# Fitting a helical minibinder to a 3'-phosphoesterase

This site on a 3'-phosphoesterase posed a problem of mixed chemistry. Its strands and loops set greasy side chains beside lysines, arginine and histidines, so a binder had to cover nonpolar surface while leaving polar groups either water or a partner. Everything said here about structures and binding comes from computation, not measurement.

Target sequence: MSLKAYKKKRKFAKTPEPSATIKKSSGKKLIFVVHEHHASHLHWDLRLEMDGVLKSWAVPKIPPITKNIKRLAIQVEDHPLAYANFHGIIPEGNYGAGKMIIWDKGKYNLLDKNPKKIIAELHGKKLKGKYALIKTSYGNKKGWLFFKI

Starting 77-residue binder: EEEYEELFGMSFEEFKELDELFDEFEEEVLRRRGIDLDEILLEIVVSSDDLDEENQEILKEIFEEFLEFVRRRRRQR

A model of the two together, with the target as the first chain:
């Protein structure tokens, strides 16, 4: 668990993004958020609360709402928990400049976890039910498959 | 963008293309060979201790073949 990469990429005097503060994990129901990110490349960011941070993946198209869609996902830097409530404009000149919209948000239950697999039951407004993230070998070992079970 | 490519070994445009072609690969290659990716993934999902190294290796091999499929489609453009 580390926010070093998140902190390194940002100048907090020049962005409304939350600071790199680690808050204590509650151990209760975990949160998830999906950001719709209108940056140089439109994409979706899946973020799962885990170990006191938001583990994060970039998804190049709309996340899978139905079972027959398998999305590729690339794991990116961990984000602070406060980022789950973030939305708005990241000014030009900053990493990830553009508009950040909360596309979905809710609680989730972590059903299974190991270095290559995450199984979660999502309770969002759009993403509901059991979801899997399965690690693959693409993207310099940062590539995952993301799908509804 | 340049840092993205260095960290992940592909541009964002390549990443998006891979996602678009994956459904095609599953339908045109795997299903035609009688390979059921959904079943392989389900077996990985239901393993409680995740000692299913055989299915993980099969998934790795499938993905290597997928990347070759992508390379072939790029040559045809």
């Amino acid at each position: 668990m580390s926010l070093k990469a998140y902190k390194k990429k940002r100048k907090f005097a020049k962005t409304p993004e939350p600071s790199a503060t680690i808050k204590k994990s509650s151990g209760k129901k975990l949160i998830f958020v999906v950001h719709e990110h209108h940056a140089s490349h439109l994409h979706w960011d899946l973020r799962l609360e885990m170990d006191g941070v938001l583990k994060s993946w970039a998804v190049p198209k709309i996340p899978p709402i139905t079972k027959n869609i398998k999305r590729l996902a690339i794991q990116v830097e961990d984000h602070p928990l406060a980022y789950a409530n973030f939305h708005g404009i990241i000014p030009e000149g900053n990493y990830g400049a553009g508009k950040m919209i909360i596309w979905d948000k809710g609680k989730y239950n972590l059903l299974d976890k190991n270095p290559k697999k995450i199984i979660a039951e999502l309770h969002g407004k759009k993403l509901k039910g059991k979801y899997a993230l399965i690690k693959t070998s693409y993207g310099n070992k940062k590539g995952w498959l993301f799908f509804k079970i | 963008e340049e840092e993205y490519e260095e960290l992940f070994g592909m541009s964002f445009e390549e990443f998006k293309e891979l996602d678009e072609l994956f459904d095609e690969f599953e339908e045109e290659v795997l299903r035609r060979r009688g390979i059921d990716l959904d079943e392989i993934l389900l077996e990985i999902v239901v393993s409680s201790d995740d000692l299913d190294e055989e299915n993980q290796e099969i998934l790795k091999e499938i993905f290597e073949e997928f990347l070759e499929f992508v390379r072939r489609r790029r040559r045809q453009r």

Each variant was made from the incumbent, the best design so far, and compared with it. Substitutions, always in the binder, were carried forward only when the variant became the incumbent.

## 1. E13A and E20D

In the first helix, E13 lay against target H41 and hydrogen-bonded to it, while E20 rested on target K61. Predicted affinity rose, and this variant became the incumbent.

A13 only grazed H41, but D20 formed a salt bridge with K61, and binder Y4 gained contacts with target H37, H43 and G96. The shorter acid may have met the lysine better, though neither substitution was tested alone.

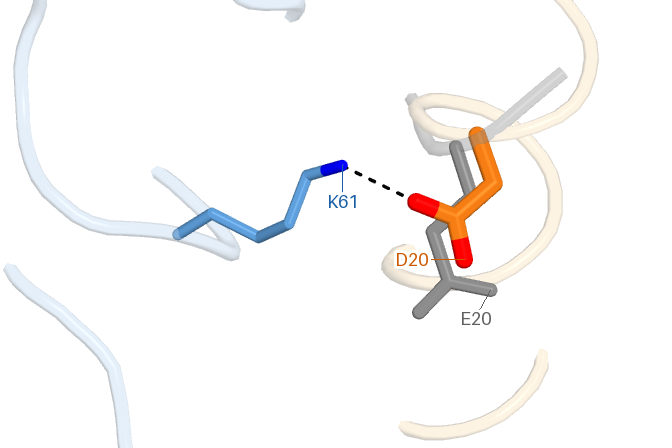
E20D beside target K61, with the old side chain gray, the new one orange and target residues blue, as in all close-ups. These views use one predicted model apiece and draw its polar contacts as dashes; the description keeps to bonds found in a majority of the models.

## 2. D49S

D49, in a loop, touched and hydrogen-bonded to target N114. The substitution was predicted to be harmless, without improving anything. Serine kept both interactions, suggesting that the charge was unnecessary.

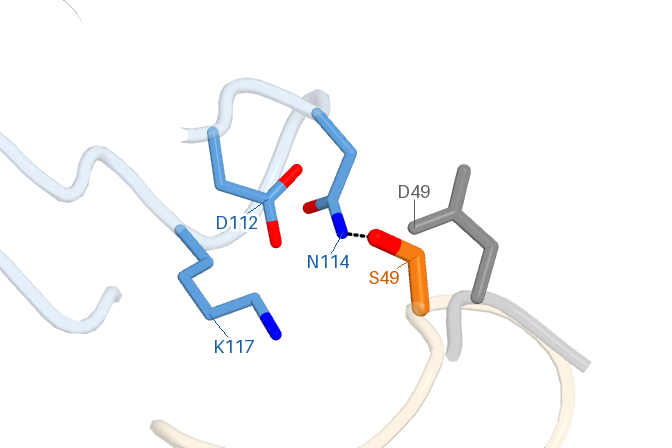
D49S with target D112, N114 and K117.

## 3. F15K and D38Q

F15, in the first helix, lay across target A58, V59, P60, L72, A73 and I74. D38, in the second, formed a salt bridge with target K70. Computed binding went down sharply.

K15 merely brushed P60, while Q38 retained a hydrogen bond to K70. Replacing an aromatic ring with a charge on a nonpolar patch was the likelier cause, but the lost salt bridge could have contributed.

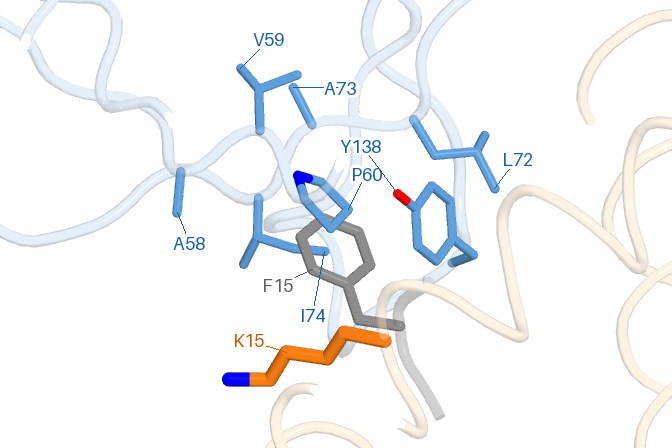
F15K with target A58, V59, P60, L72, A73, I74 and Y138.

## 4. D19Q

D19, in the first helix, touched target P60, K61, R71 and L72, forming salt bridges with K61 and R71 and a hydrogen bond to the L72 backbone. The variant was expected to be a stronger binder and became the incumbent.

Q19 gave up the salt bridges but hydrogen-bonded to the backbone of both K70 and L72. Binder F22 also gained contact with target K70, and binder F8 with target K142. Glutamine is longer and can donate as well as accept hydrogen bonds, which probably suited this stretch of backbone.

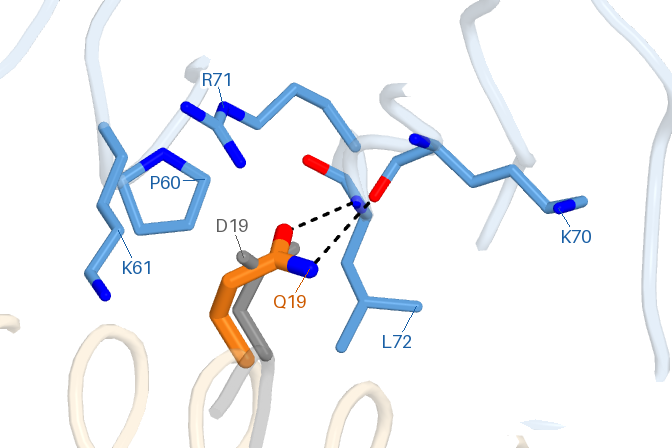
D19Q with target P60, K61, K70, R71 and L72.

## 5. E26I

E26, in the first helix, leaned on target K70 and formed a salt bridge with it. Predicted affinity held steady. I26 still touched the lysine, although binder F22 and L37 no longer did. The salt bridge seemed dispensable, perhaps because binder D38 offered another.

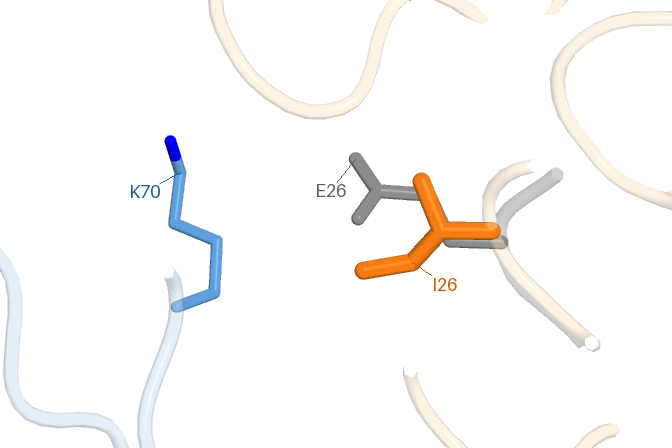
E26I beside target K70.

## 6. E43D

E43, in the second helix, had no lasting contact with the target. The predicted effect was neutral. D43 made none either, so shortening this acid left the interface much as it was.

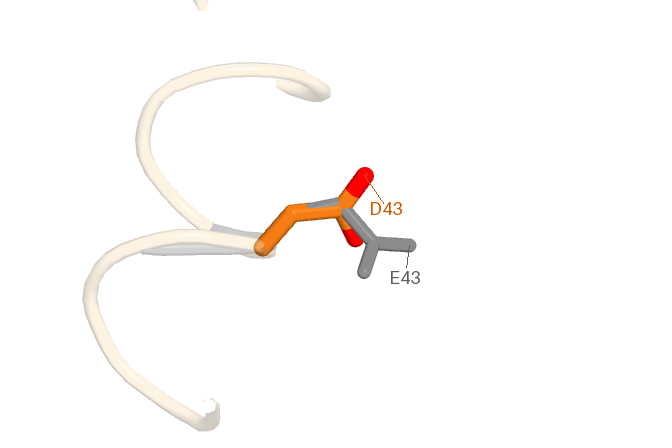
E43D, with no target residue near enough to draw.

## 7. D50Q

Loop residue D50 only skimmed target N114. Computed binding stayed about level. Q50 lost that contact, which had presumably contributed little.

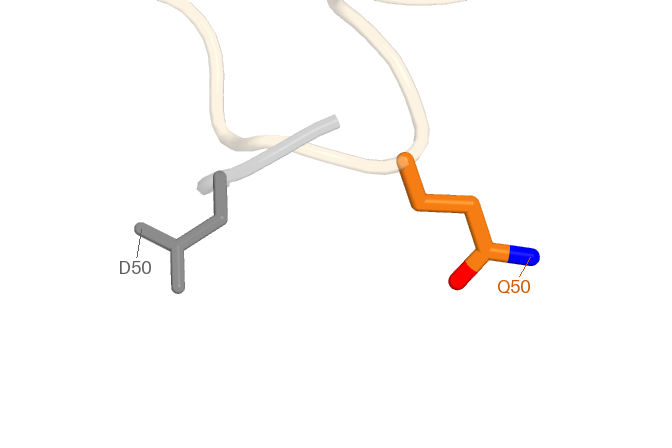
D50Q, with the old binder overlaid on the new pose and no target residue near enough to draw.

## 8. N55A

N55, in the third helix, did not engage the target. The substitution was predicted to be harmless. A55 also stayed clear, and alanine's preference for helices brought no evident benefit.

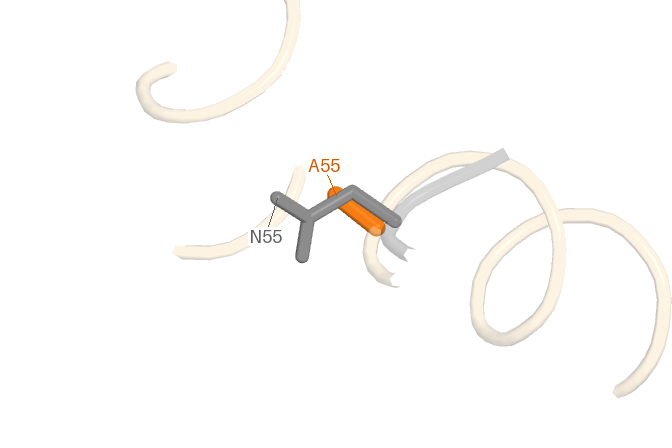
N55A, with no target residue within drawing range.

## 9. F8N and K16I

F8, in the N-terminal loop, covered target I74, Q75, V76 and K142. K16, in the first helix, touched target K61. Predicted affinity barely moved.

N8 kept only faint contact, with target G139 and N140, while I16 settled against target H41 and P60. Either the ring mattered less than its contacts implied, or the isoleucine compensated.

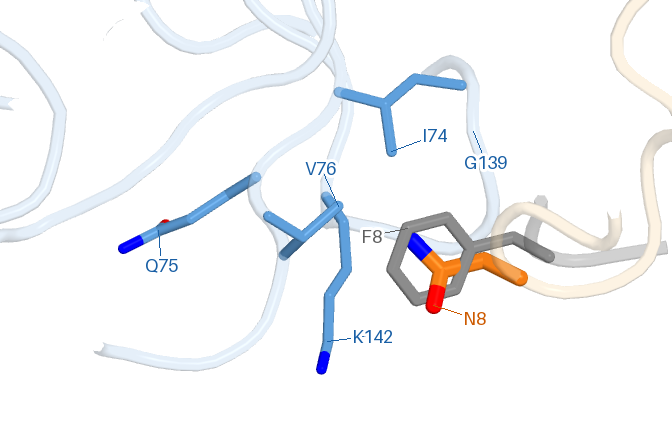
F8N with target I74, Q75, V76, G139 and K142.

## 10. D23W and V45I

D23, in the first helix, lightly touched target K70 and R71. V45, in the second, nestled against target I119, F147 and I149. The predicted effect was strongly negative.

The variant could not be placed reliably on the target, so its contacts offered no explanation. Both side chains grew, making crowding plausible, but neither could be singled out.

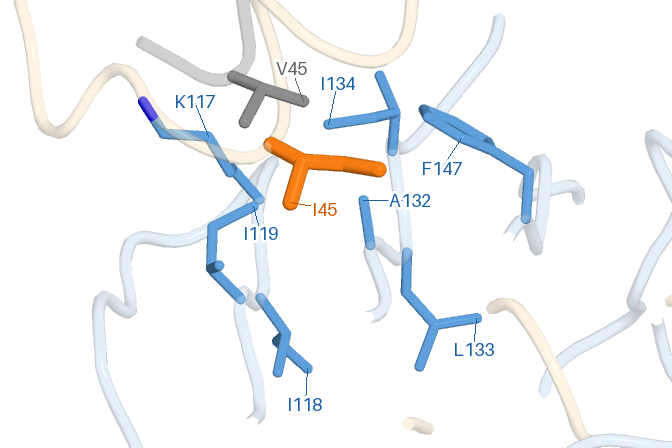
V45I overlaid on the earlier design's pose, with target K117, I118, I119, A132, L133, I134 and F147.

## 11. E43D and D49S

In this incumbent, neither helical E43 nor loop residue D49 held onto the target. Computed binding was essentially unchanged, as with each substitution separately. Neither new residue made steady contact, and a new salt bridge from binder D52 to target K117 gave no net gain.

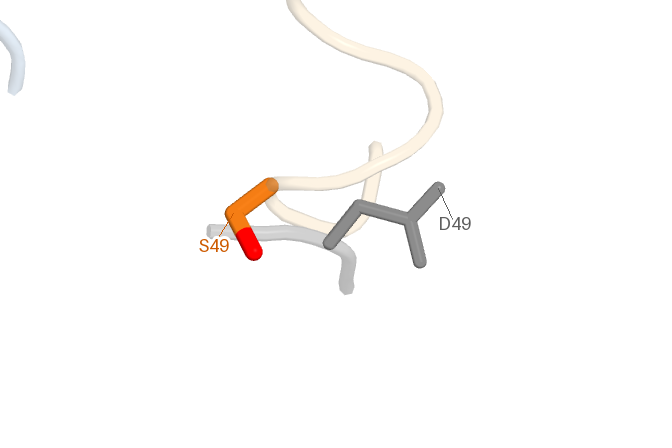
D49S, with no target residue close enough to show.

## 12. E1S

E1, at the N-terminus, just reached target S40. Predicted affinity stayed about the same. S1 had no persistent partner, suggesting that this terminal contact counted for little.

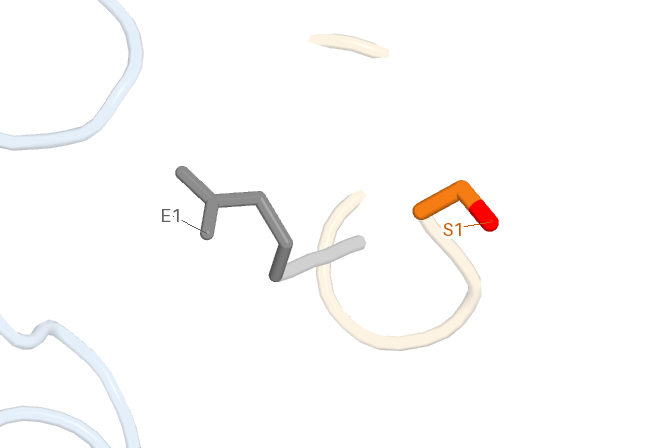
E1S, with the old binder overlaid on the new pose and no target residue near enough to draw.

## 13. E64D

E64, in the third helix, lacked a steady target partner. The change was predicted to be harmless. D64 brushed target S137, apparently too lightly to matter.

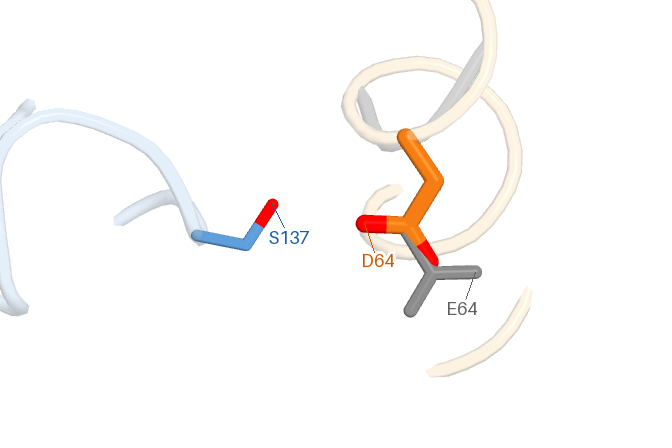
E64D beside target S137.

## 14. E1K and F8I

E1 grazed target S40, and F8 rested on target I74, Q75, V76 and K142. The variant was expected to bind about as well as the incumbent.

K1 skimmed target Y95 and G96, and I8 retained only I74. Binder E3 reached target Y95, while binder L7 moved from I74 to V76. The loop seemed able to trade one set of contacts for another.

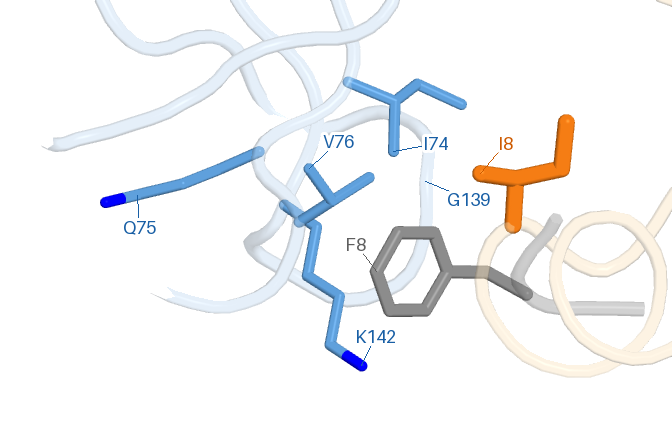
F8I with target I74, Q75, V76, G139 and K142.

## 15. E5L

E5, in the same loop, had no consistent target contact. The predicted effect was negligible. L5 found no partner either, so the added nonpolar surface probably went unused.

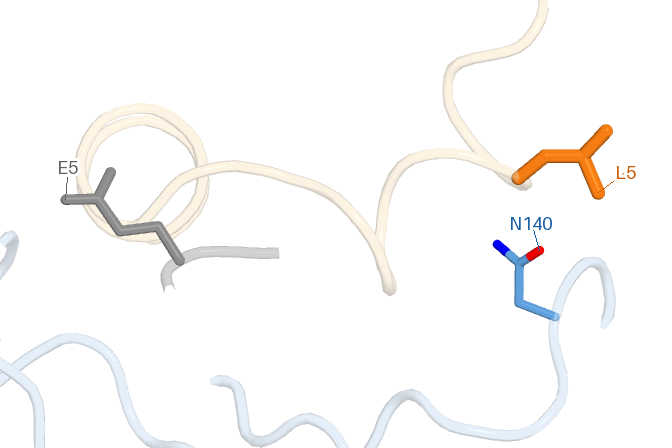
E5L near target N140, with the old binder overlaid on the new pose.

## 16. L7R and F8N

Both L7 and F8 touched target I74, and F8 also reached Q75, V76 and K142. Computed binding hardly changed.

R7 sat near the like charge of target K9, N8 touched I74, and binder E3 gained target Y95. With the ring replaced in different backgrounds at no clear cost, an adaptable loop seemed the simplest explanation.

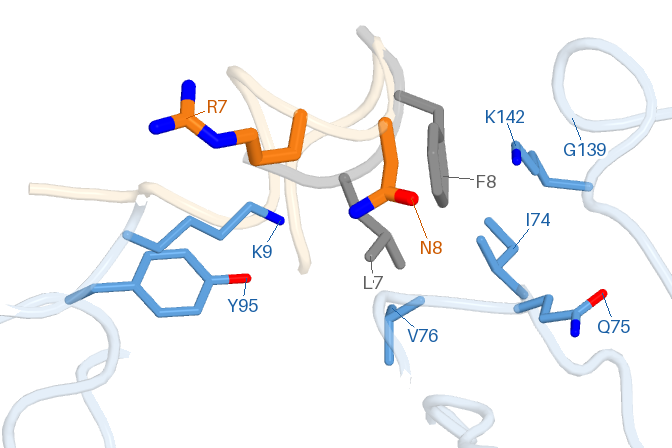
L7R and F8N with target K9, I74, Q75, V76, Y95, G139 and K142.

## 17. Y4F and Q19Y

Loop residue Y4 lay on target Y95 and G96. Q19 touched target P60, K61 and R71 and hydrogen-bonded to the K70 and L72 backbone. The variant was expected to be a much weaker binder.

F4 only grazed target I74. Y19 kept the bond to L72 but lost that to K70, and binder F12 and F15 both lost target A58. The bulky tyrosine may have displaced the first helix, although Y4F could share responsibility.

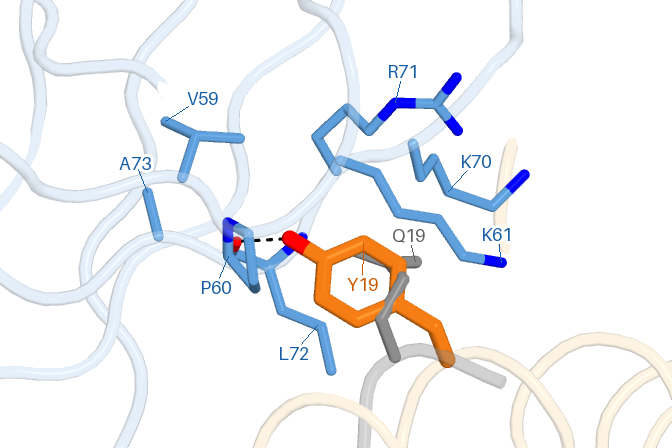
Q19Y with target V59, P60, K61, K70, R71, L72 and A73.

## 18. I44D

I44, in the second helix, rested against target I134 and made a backbone hydrogen bond to target K117. Predicted affinity fell.

D44 preserved the hydrogen bond but lost I134, and binder F63 lost target L72. A new salt bridge from binder D52 to K117 did not make up the difference. Aspartate probably could not replace isoleucine's nonpolar contact, and would be costly to shield from water.

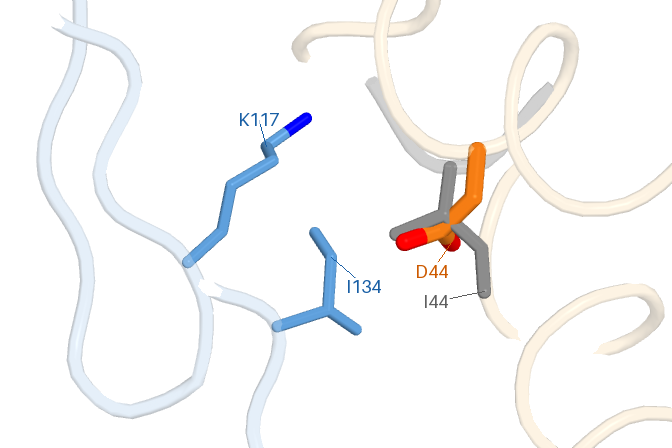
I44D with target K117 and I134.

## The resulting design

The best design was variant 4, carrying E13A, D19Q and E20D. Its modelled interface was confident, and it was expected to be a stronger binder than the starting design.

Final sequence: EEEYEELFGMSFAEFKELQDLFDEFEEEVLRRRGIDLDEILLEIVVSSDDLDEENQEILKEIFEEFLEFVRRRRRQR

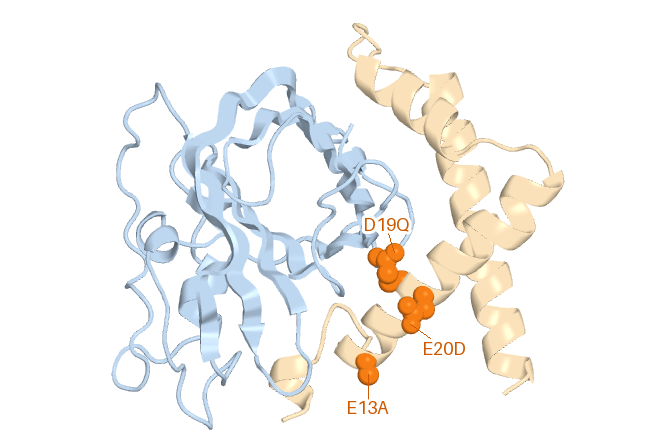
The final complex, with the target pale blue, the binder pale orange and side chains that differ from the start as orange spheres.

## What this target wants

The predictions favored nonpolar cover for the target's strands. Binder F15 covered the patch around target P60, L72 and I74, while I44 met target I134 and V45 met target I119, F147 and I149. Of these, only position 44 was tested alone. Binder F12, F22, L41 and F63 added further hydrophobic contacts but were never varied.

At the polar edge, the predictions favored glutamine at binder position 19, bonding to the backbone of target K70 and L72. Aspartate at 20, facing target K61, was favored together with alanine at 13. Salt bridges were not automatically valuable, and the binder's N-terminal loop tolerated many changes.

The predictions argued against an acid at position 44 and, less cleanly because the substitutions came in pairs, against lysine at 15, tyrosine at 19, and added bulk at 23 and 45 together.